# Substitutions in a minibinder against a putative pre-16S rRNA nuclease

Target, a putative pre-16S rRNA nuclease from Tissierellia (possibly one domain of the protein): MTNRILSMDIGESSVGLAVSDPTGTFAIPIGTIKRGSKKEDSDKIKKIMEERNVDTLVAGMPLDMEGNRSKQASIVMTFVKFLYKETGIKTEFVDERYTTKMANDTLKFLNVKRGKQKGAEDALAASYILEIYLKKHNS

Starting minibinder, 82 residues: SKEEIKAIKDIFTEVRILYASGKILGKSDKKIENGIENLLDTFKEYKDIVKKLRKKVVKILSSDNFDEKFLELYNEFIKEYQ

In silico complex, binder last:
């Protein structure tokens, strides 16, 4: 059994998701969840972790241009703290200042207008978060 | 070479993400193919890799087991350029 990595692009209203392939080679976007209560959100994540055999959690850390945590960082920290309570797994962080451009470029290649396919944009951002994590840990 | 292996990893990663995103969005195989071709055009520094990949990835786009075939293709490229 191959343990997989789940990456999360955590927002106020949704969480973009990606998972590593079984060999740990590629990041695969798998969609988004719509946020509800903390318990509902964590239960959805736990179900994905069970179904995909995930043992490692990664999230983007929203930083400002100076490298400090942005206003959105509290949203991320609240989410992952509750998720830790529910899973026992601490979430590792990746600097997400560079992932949004990469995701937008991918959507341009598919002729998708920005903002029209919000779920795909979030899932793509999660994919690039995971790709950064994989490069750091697979080199 | 190390540079070619890194380029293969980068190119295959971006192609994989583009394919998966196109499928999530319900895009036709032709639109996904066009997206892949436009993406590959941005890696012109690696003409040999891009030319070979373009031919082979188009062949597997309509396959029911794209993920498995794509990983096999990735391993072939890694082996060839090691």

The site comprised a loop and strand of the target (T25 to G31), a helical stretch bearing T106, F109 and L110, and a helix running from A120 to K135. It was largely nonpolar, with charged E131 and K135 at one end. Binder helix 1 lay across it, while helix 2 met target F109 and helix 4 met target T25 and F26.

All structures and binding changes were computed by modelling each variant, and none was measured. Each design was built on and compared with the baseline, the best design up to that point. Substitutions always refer to the binder.

## 1. Y74H

Y74H left predicted binding essentially unchanged and was not kept. In helix 4, the tyrosine had rested against target T25 and F26, whereas histidine reached only F26. A smaller aromatic ring apparently sufficed, and the T25 contact seemed dispensable.

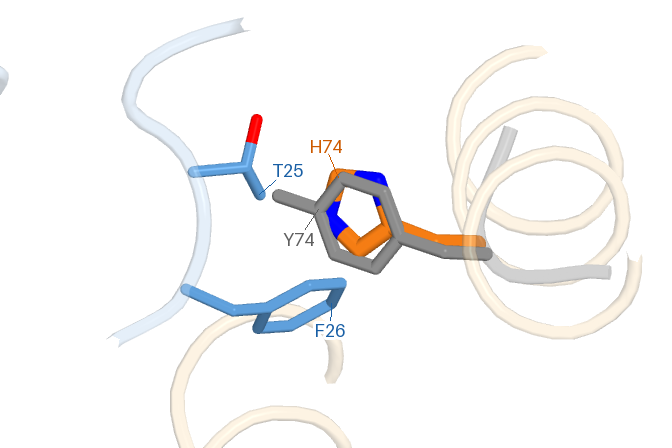
Y74H beside target T25 and F26, with the old side chain in gray, the new one in orange and target residues in blue. In every panel, a dashed line is a polar contact in that particular model; the text counts only contacts that most of the models share.

## 2. L18A+Y74N

The L18A+Y74N design was predicted to bind more weakly and was set aside. It could not be placed reliably on the target, so its contacts were unknown. Alanine removed most of a helix 1 side chain that had lain against target T106, F109 and L110, and asparagine removed the ring beside target F26. Either loss could have contributed.

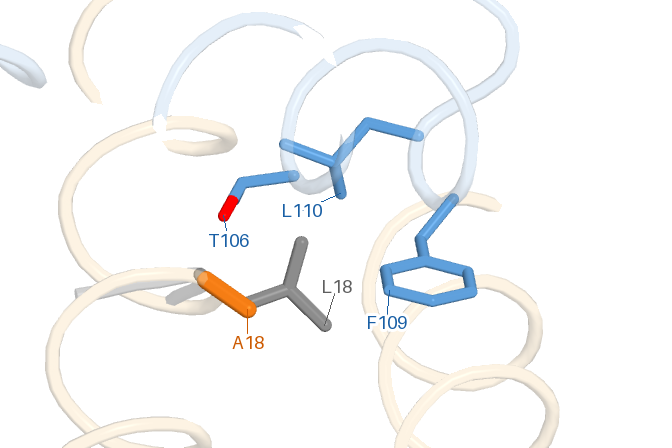
L18A with target T106, F109 and L110.

## 3. L18Y+F70V

Predicted binding was reduced by L18Y+F70V, and the baseline stood. No dependable binding arrangement emerged. Tyrosine may have fitted poorly where leucine had met target T106, F109 and L110, while valine in helix 4 may have been too short to replace the ring against target F26. The effects could not be separated.

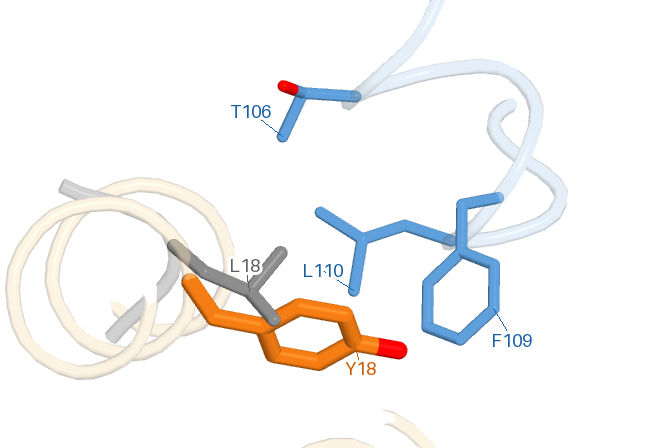
L18Y with target T106, F109 and L110.

## 4. E14D+I17L

E14D+I17L was predicted to be harmless but brought no gain, and was not adopted. Both positions lay in helix 1. E14 had only grazed target Y128, and the shorter aspartate made no consistent contact. Leucine at 17 kept isoleucine's contact with target Y128 but lost S127. Binder I24 gained target A120 and L124, and binder L25 gained target V112, possibly offsetting that loss.

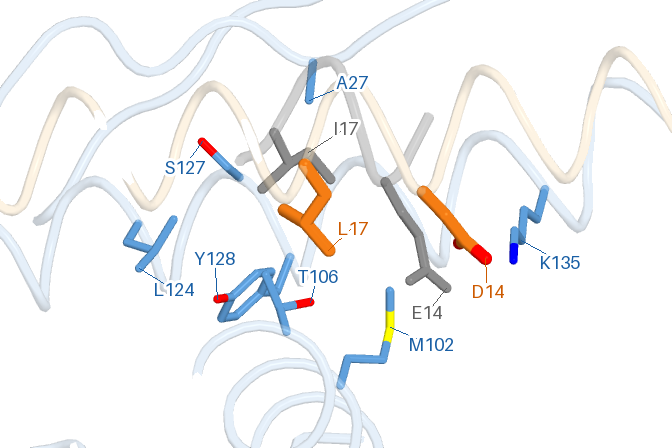
E14D+I17L with target residues including L124, S127, Y128 and K135.

## 5. R16F+Y74Q

With R16F+Y74Q, predicted binding stayed about the same, so the baseline was retained. Phenylalanine in helix 1 lay against target F26 and I28 as arginine had, suggesting that these nonpolar residues needed a surface to cover them more than a charge. Glutamine at 74 kept target F26 and gave up T25.

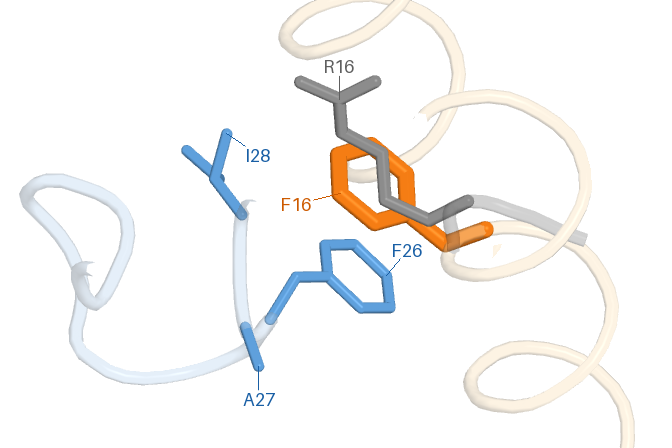
R16F with target F26, A27 and I28.

## 6. L18R

L18R was expected to reduce affinity and was discarded. The modelled complex was too uncertain to yield contacts. As a lone substitution, however, it tied the loss to position 18, where a long, charged side chain was probably a poor replacement for leucine against the largely nonpolar target patch of T106, F109 and L110.

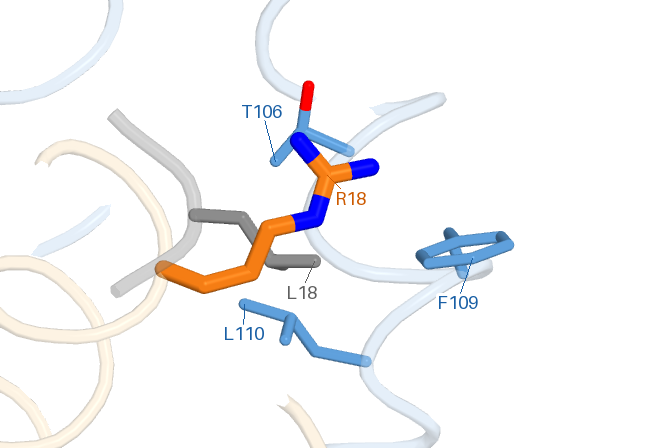
L18R with target T106, F109 and L110.

## 7. T13S+E14K

The T13S+E14K design was predicted to bind much more tightly and became the baseline. In helix 1, serine preserved threonine's contact with target E131 and added a hydrogen bond to it. Lysine only brushed target Y128 and E131, but it replaced a negative charge with a positive one near that glutamate. Both changes plausibly suited the acidic side chain, although neither was tested alone.

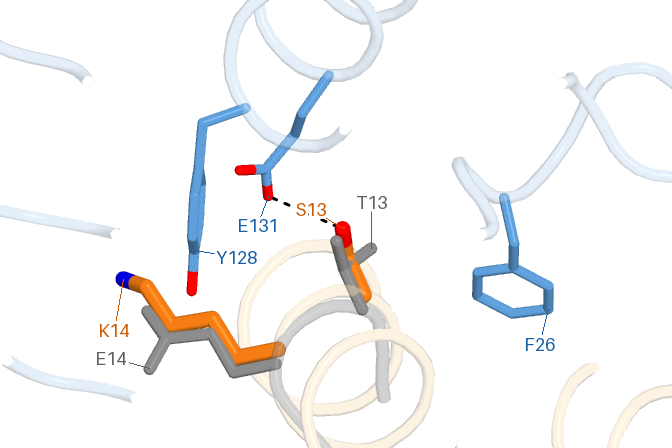
T13S+E14K with target F26, Y128 and E131.

## 8. K31Q+Y74H

K31Q+Y74H improved predicted binding and was carried forward. Glutamine in helix 2, like the lysine before it, only skimmed target L110, and H74 again kept target F26 without T25. Elsewhere, binder K14 formed a salt bridge with target E131, and binder I17 reached target A27. Y74H had been neutral in design 1, which hinted at a role for K31Q, but the background had since changed and the local contacts did not explain the gain.

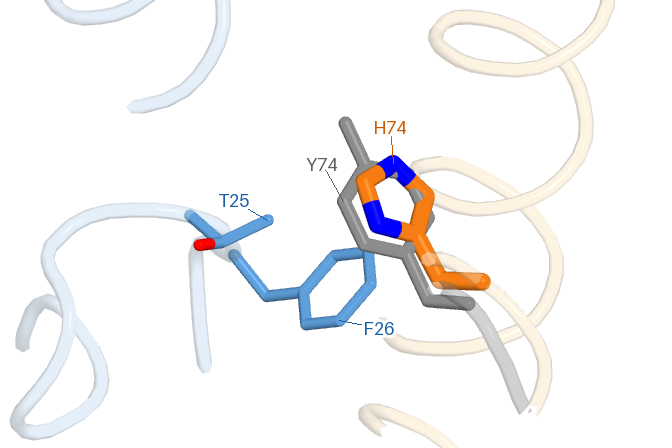
Y74H with target T25 and F26.

## 9. F12M

Predicted binding was unchanged by F12M, which was not retained. Methionine in helix 1 lay against target F26 as phenylalanine had, so a flexible nonpolar chain could apparently stand in for the ring. The salt bridge from binder K14 to target E131 disappeared without evident cost, suggesting that it was not decisive by itself.

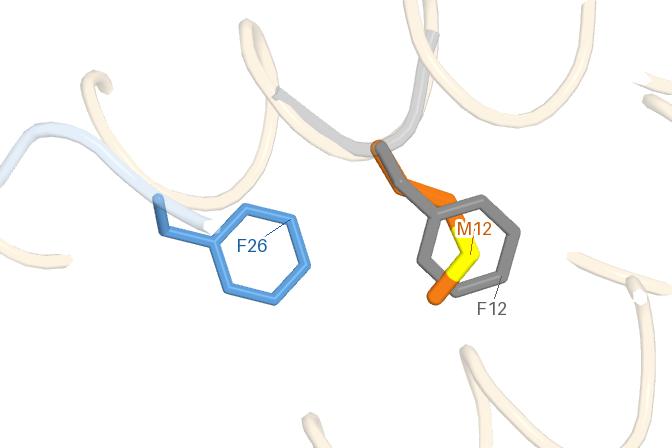
F12M with target F26.

## 10. A20L+G35W

A20L+G35W was predicted to be very harmful and was dropped. No reliable placement on the target was found. A20 in helix 1 had sat against target P29, and G35 in helix 2 had lain just within reach of target F109 and L110. Enlarging these small residues may have held the surfaces apart, though either substitution could have been responsible.

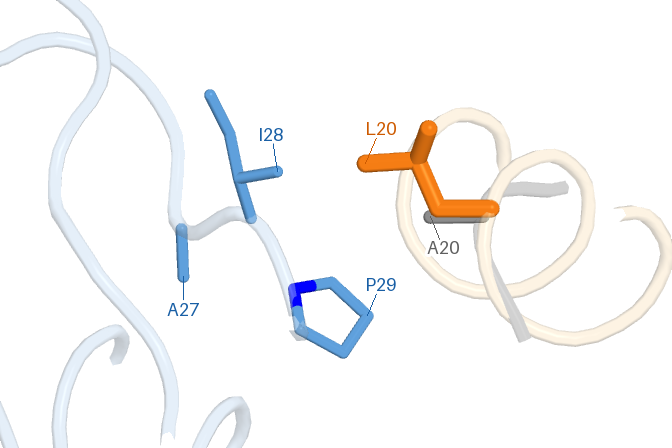
A20L with target A27, I28 and P29.

## 11. I17Q

The I17Q design was predicted to bind far more weakly, leaving the baseline in place. Isoleucine had nestled against target A27, S127 and Y128. Glutamine kept Y128, reached L124 and hydrogen-bonded to S127, but lost A27. Binder L71 gained target F26, while the K14 salt bridge and a hydrogen bond from binder N38 to the target F109 backbone were lost. The new hydrogen bond probably could not repay the cost of burying a polar amide.

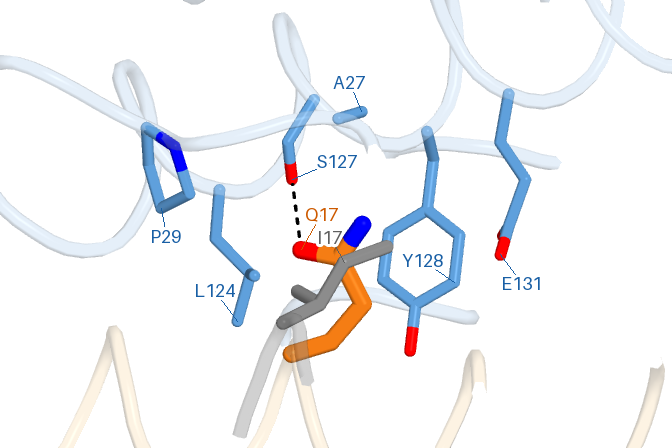
I17Q with target residues including A27, L124, S127 and Y128.

## 12. I17L+I24L

I17L+I24L was expected to reduce affinity sharply and was not kept. L17 touched target A27, L124 and Y128 but lost S127. Further along helix 1, I24 had rested on target P29 and I30, whereas L24 only grazed A120 and A123. Binder R16 lost target I28, and the K14 salt bridge and N38 hydrogen bond vanished, although binder L71 gained target F26. These scattered changes suggested that the binder had shifted, despite the conservative chemistry.

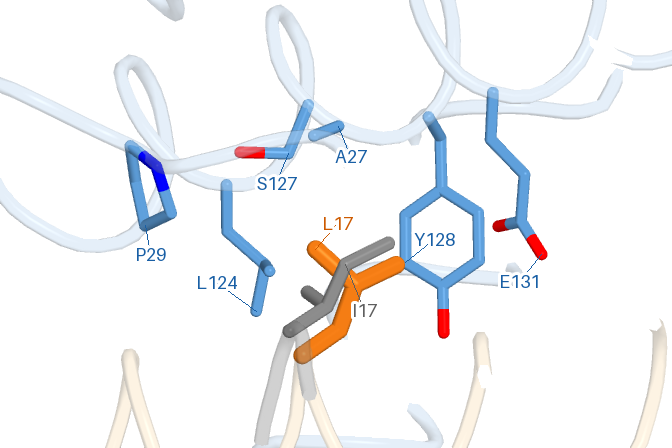
I17L with target residues including A27, L124, S127 and Y128.

## 13. I24L

On its own, I24L was predicted to be helpful, and it entered the baseline. Leucine met the same target residues as isoleucine, P29 and I30, so the contacts left the gain unexplained, though its shape or greater helix preference may have helped. The loss in design 12 therefore appeared to arise from I17L, in this background or in combination with L24, even though design 4 had tolerated it.

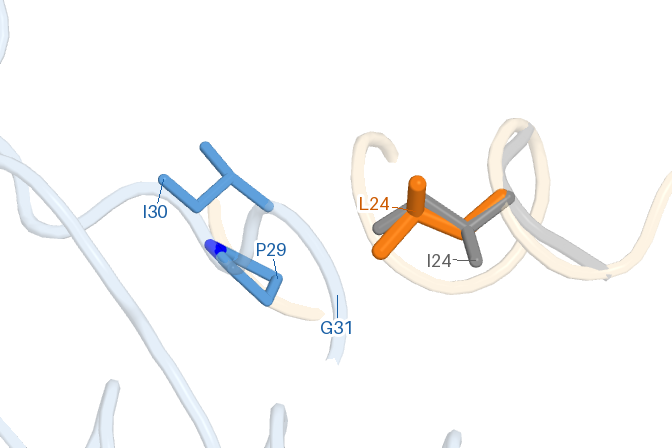
I24L with target P29, I30 and G31.

## 14. L24Y

Predicted binding was greatly reduced by L24Y, and leucine was retained. Tyrosine left target P29 and I30 for G31 and A120. Binder I17 also lost target A27, and binder K14 moved away from the like charge of target K135. The ring was probably too bulky for the space that leucine had occupied against the strand.

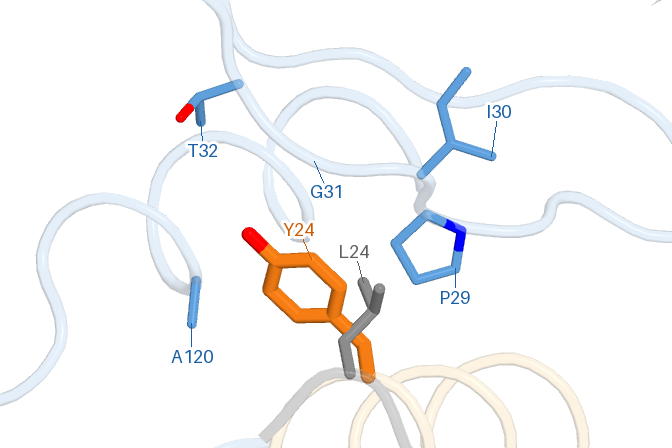
L24Y with target residues including P29, I30, G31 and A120.

## 15. L24V+G35H

The L24V+G35H design was predicted to bind much more weakly and was set aside. Its position on the target was uncertain. Valine may have been too short to cover target P29 and I30, and histidine may have crowded target F109 and L110. As in design 10, a large residue at 35 accompanied a large loss, but that change was never isolated.

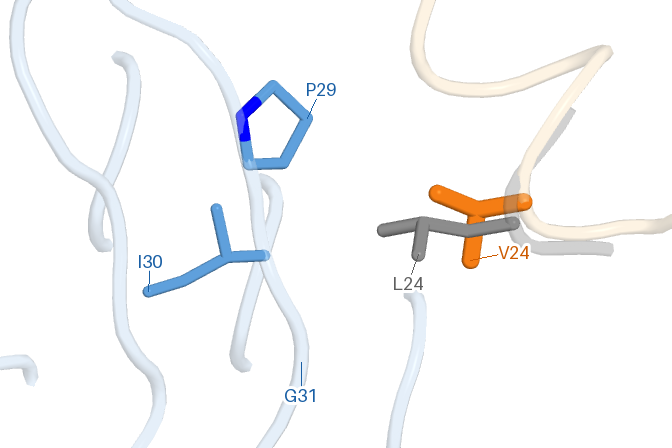
L24V with target P29, I30 and G31.

## 16. L18Q+L39V

L18Q+L39V was predicted to be strongly harmful and was not adopted. Glutamine stayed against target T106 and F109 and hydrogen-bonded to the T106 backbone, but lost L110. Valine in helix 2 still touched target F109. Binder K27 gained target L110, yet binder I17 lost target A27, binder L24 lost target I30, and the N38 hydrogen bond disappeared. Together, the substitutions seemed to loosen nonpolar packing well beyond their own positions.

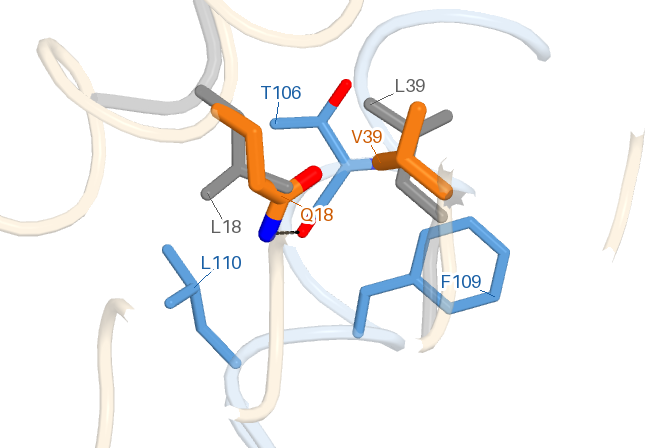
L18Q+L39V with target T106, F109 and L110.

## 17. L18A+Q31M

With L18A+Q31M, predicted binding was reduced, and the baseline stood. Alanine lost target F109 and came only marginally near T106 and L110. Methionine at 31 remained as peripheral to target L110 as glutamine had been. The lost leucine surface was the likelier cause, consistent with the other designs altered at 18, although Q31M could not be excluded.

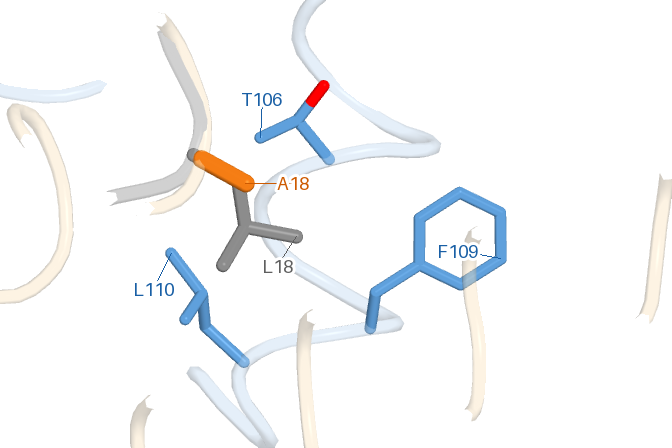
L18A with target T106, F109 and L110.

## 18. R16F+S21G

R16F+S21G was expected to enhance affinity and became the baseline. Phenylalanine kept target F26 and I28 and added A27. In the same helix, serine had rested against target L124, whereas glycine made only light contact with P29, L110 and L124. Binder L71 also gained target F26. Removing the serine side chain may have let the helix settle and the ring lie closer. R16F had given no gain alongside Y74Q in design 5, so neither substitution could be credited alone.

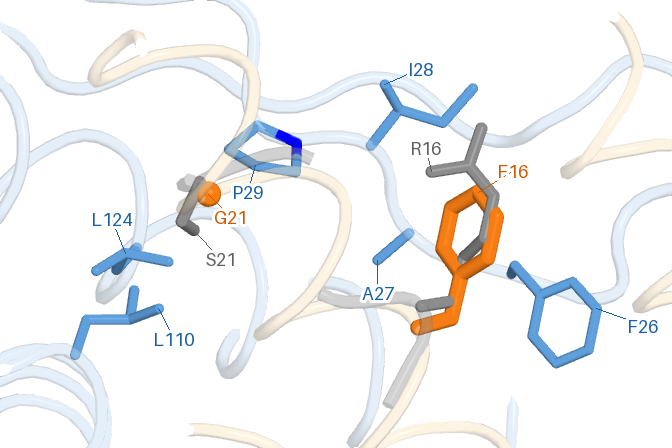
R16F+S21G with target F26, A27, I28, P29, L110 and L124.

## Final design and target preferences

The best design carried T13S+E14K+R16F+S21G+I24L+K31Q+Y74H. It had a confidently modelled interface and was predicted to bind far more tightly than the starting minibinder.

Final sequence: SKEEIKAIKDIFSKVFILYAGGKLLGKSDKQIENGIENLLDTFKEYKDIVKKLRKKVVKILSSDNFDEKFLELHNEFIKEYQ

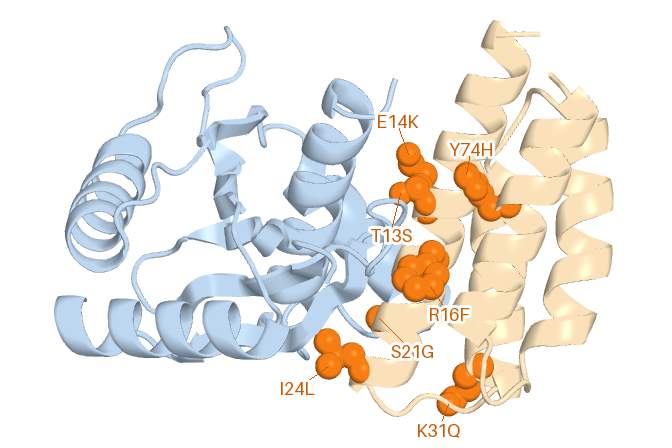
The final complex, with the target in pale blue, the binder in pale orange and side chains that differ from the start as orange spheres.

The predictions favored a closely fitted, nonpolar face on binder helix 1. Its main residues were isoleucine at 17 against target A27, S127 and Y128, leucine at 18 against target T106, F109 and L110, and leucine at 24 against target P29 and I30. At the charged end, they favored serine at 13 together with lysine at 14 beside target E131, with binder D10 pairing with target K135.

The surroundings of target F26 were more permissive, accepting phenylalanine or methionine at binder position 12 and tyrosine, histidine or glutamine at 74. Phenylalanine at 16 was favored in combination with glycine at 21. Binder F70 and L71 completed the cover of F26, while binder N38, L39 and T42 surrounded target F109.

The predictions argued against glutamine at 17, any tested replacement of L18, and tyrosine at 24. Enlarging A20 or G35 was also disfavored, though only in paired substitutions. New hydrogen bonds did not rescue designs that gave up central nonpolar contacts, and even an exchange of isoleucine for leucine depended on its position and neighbours.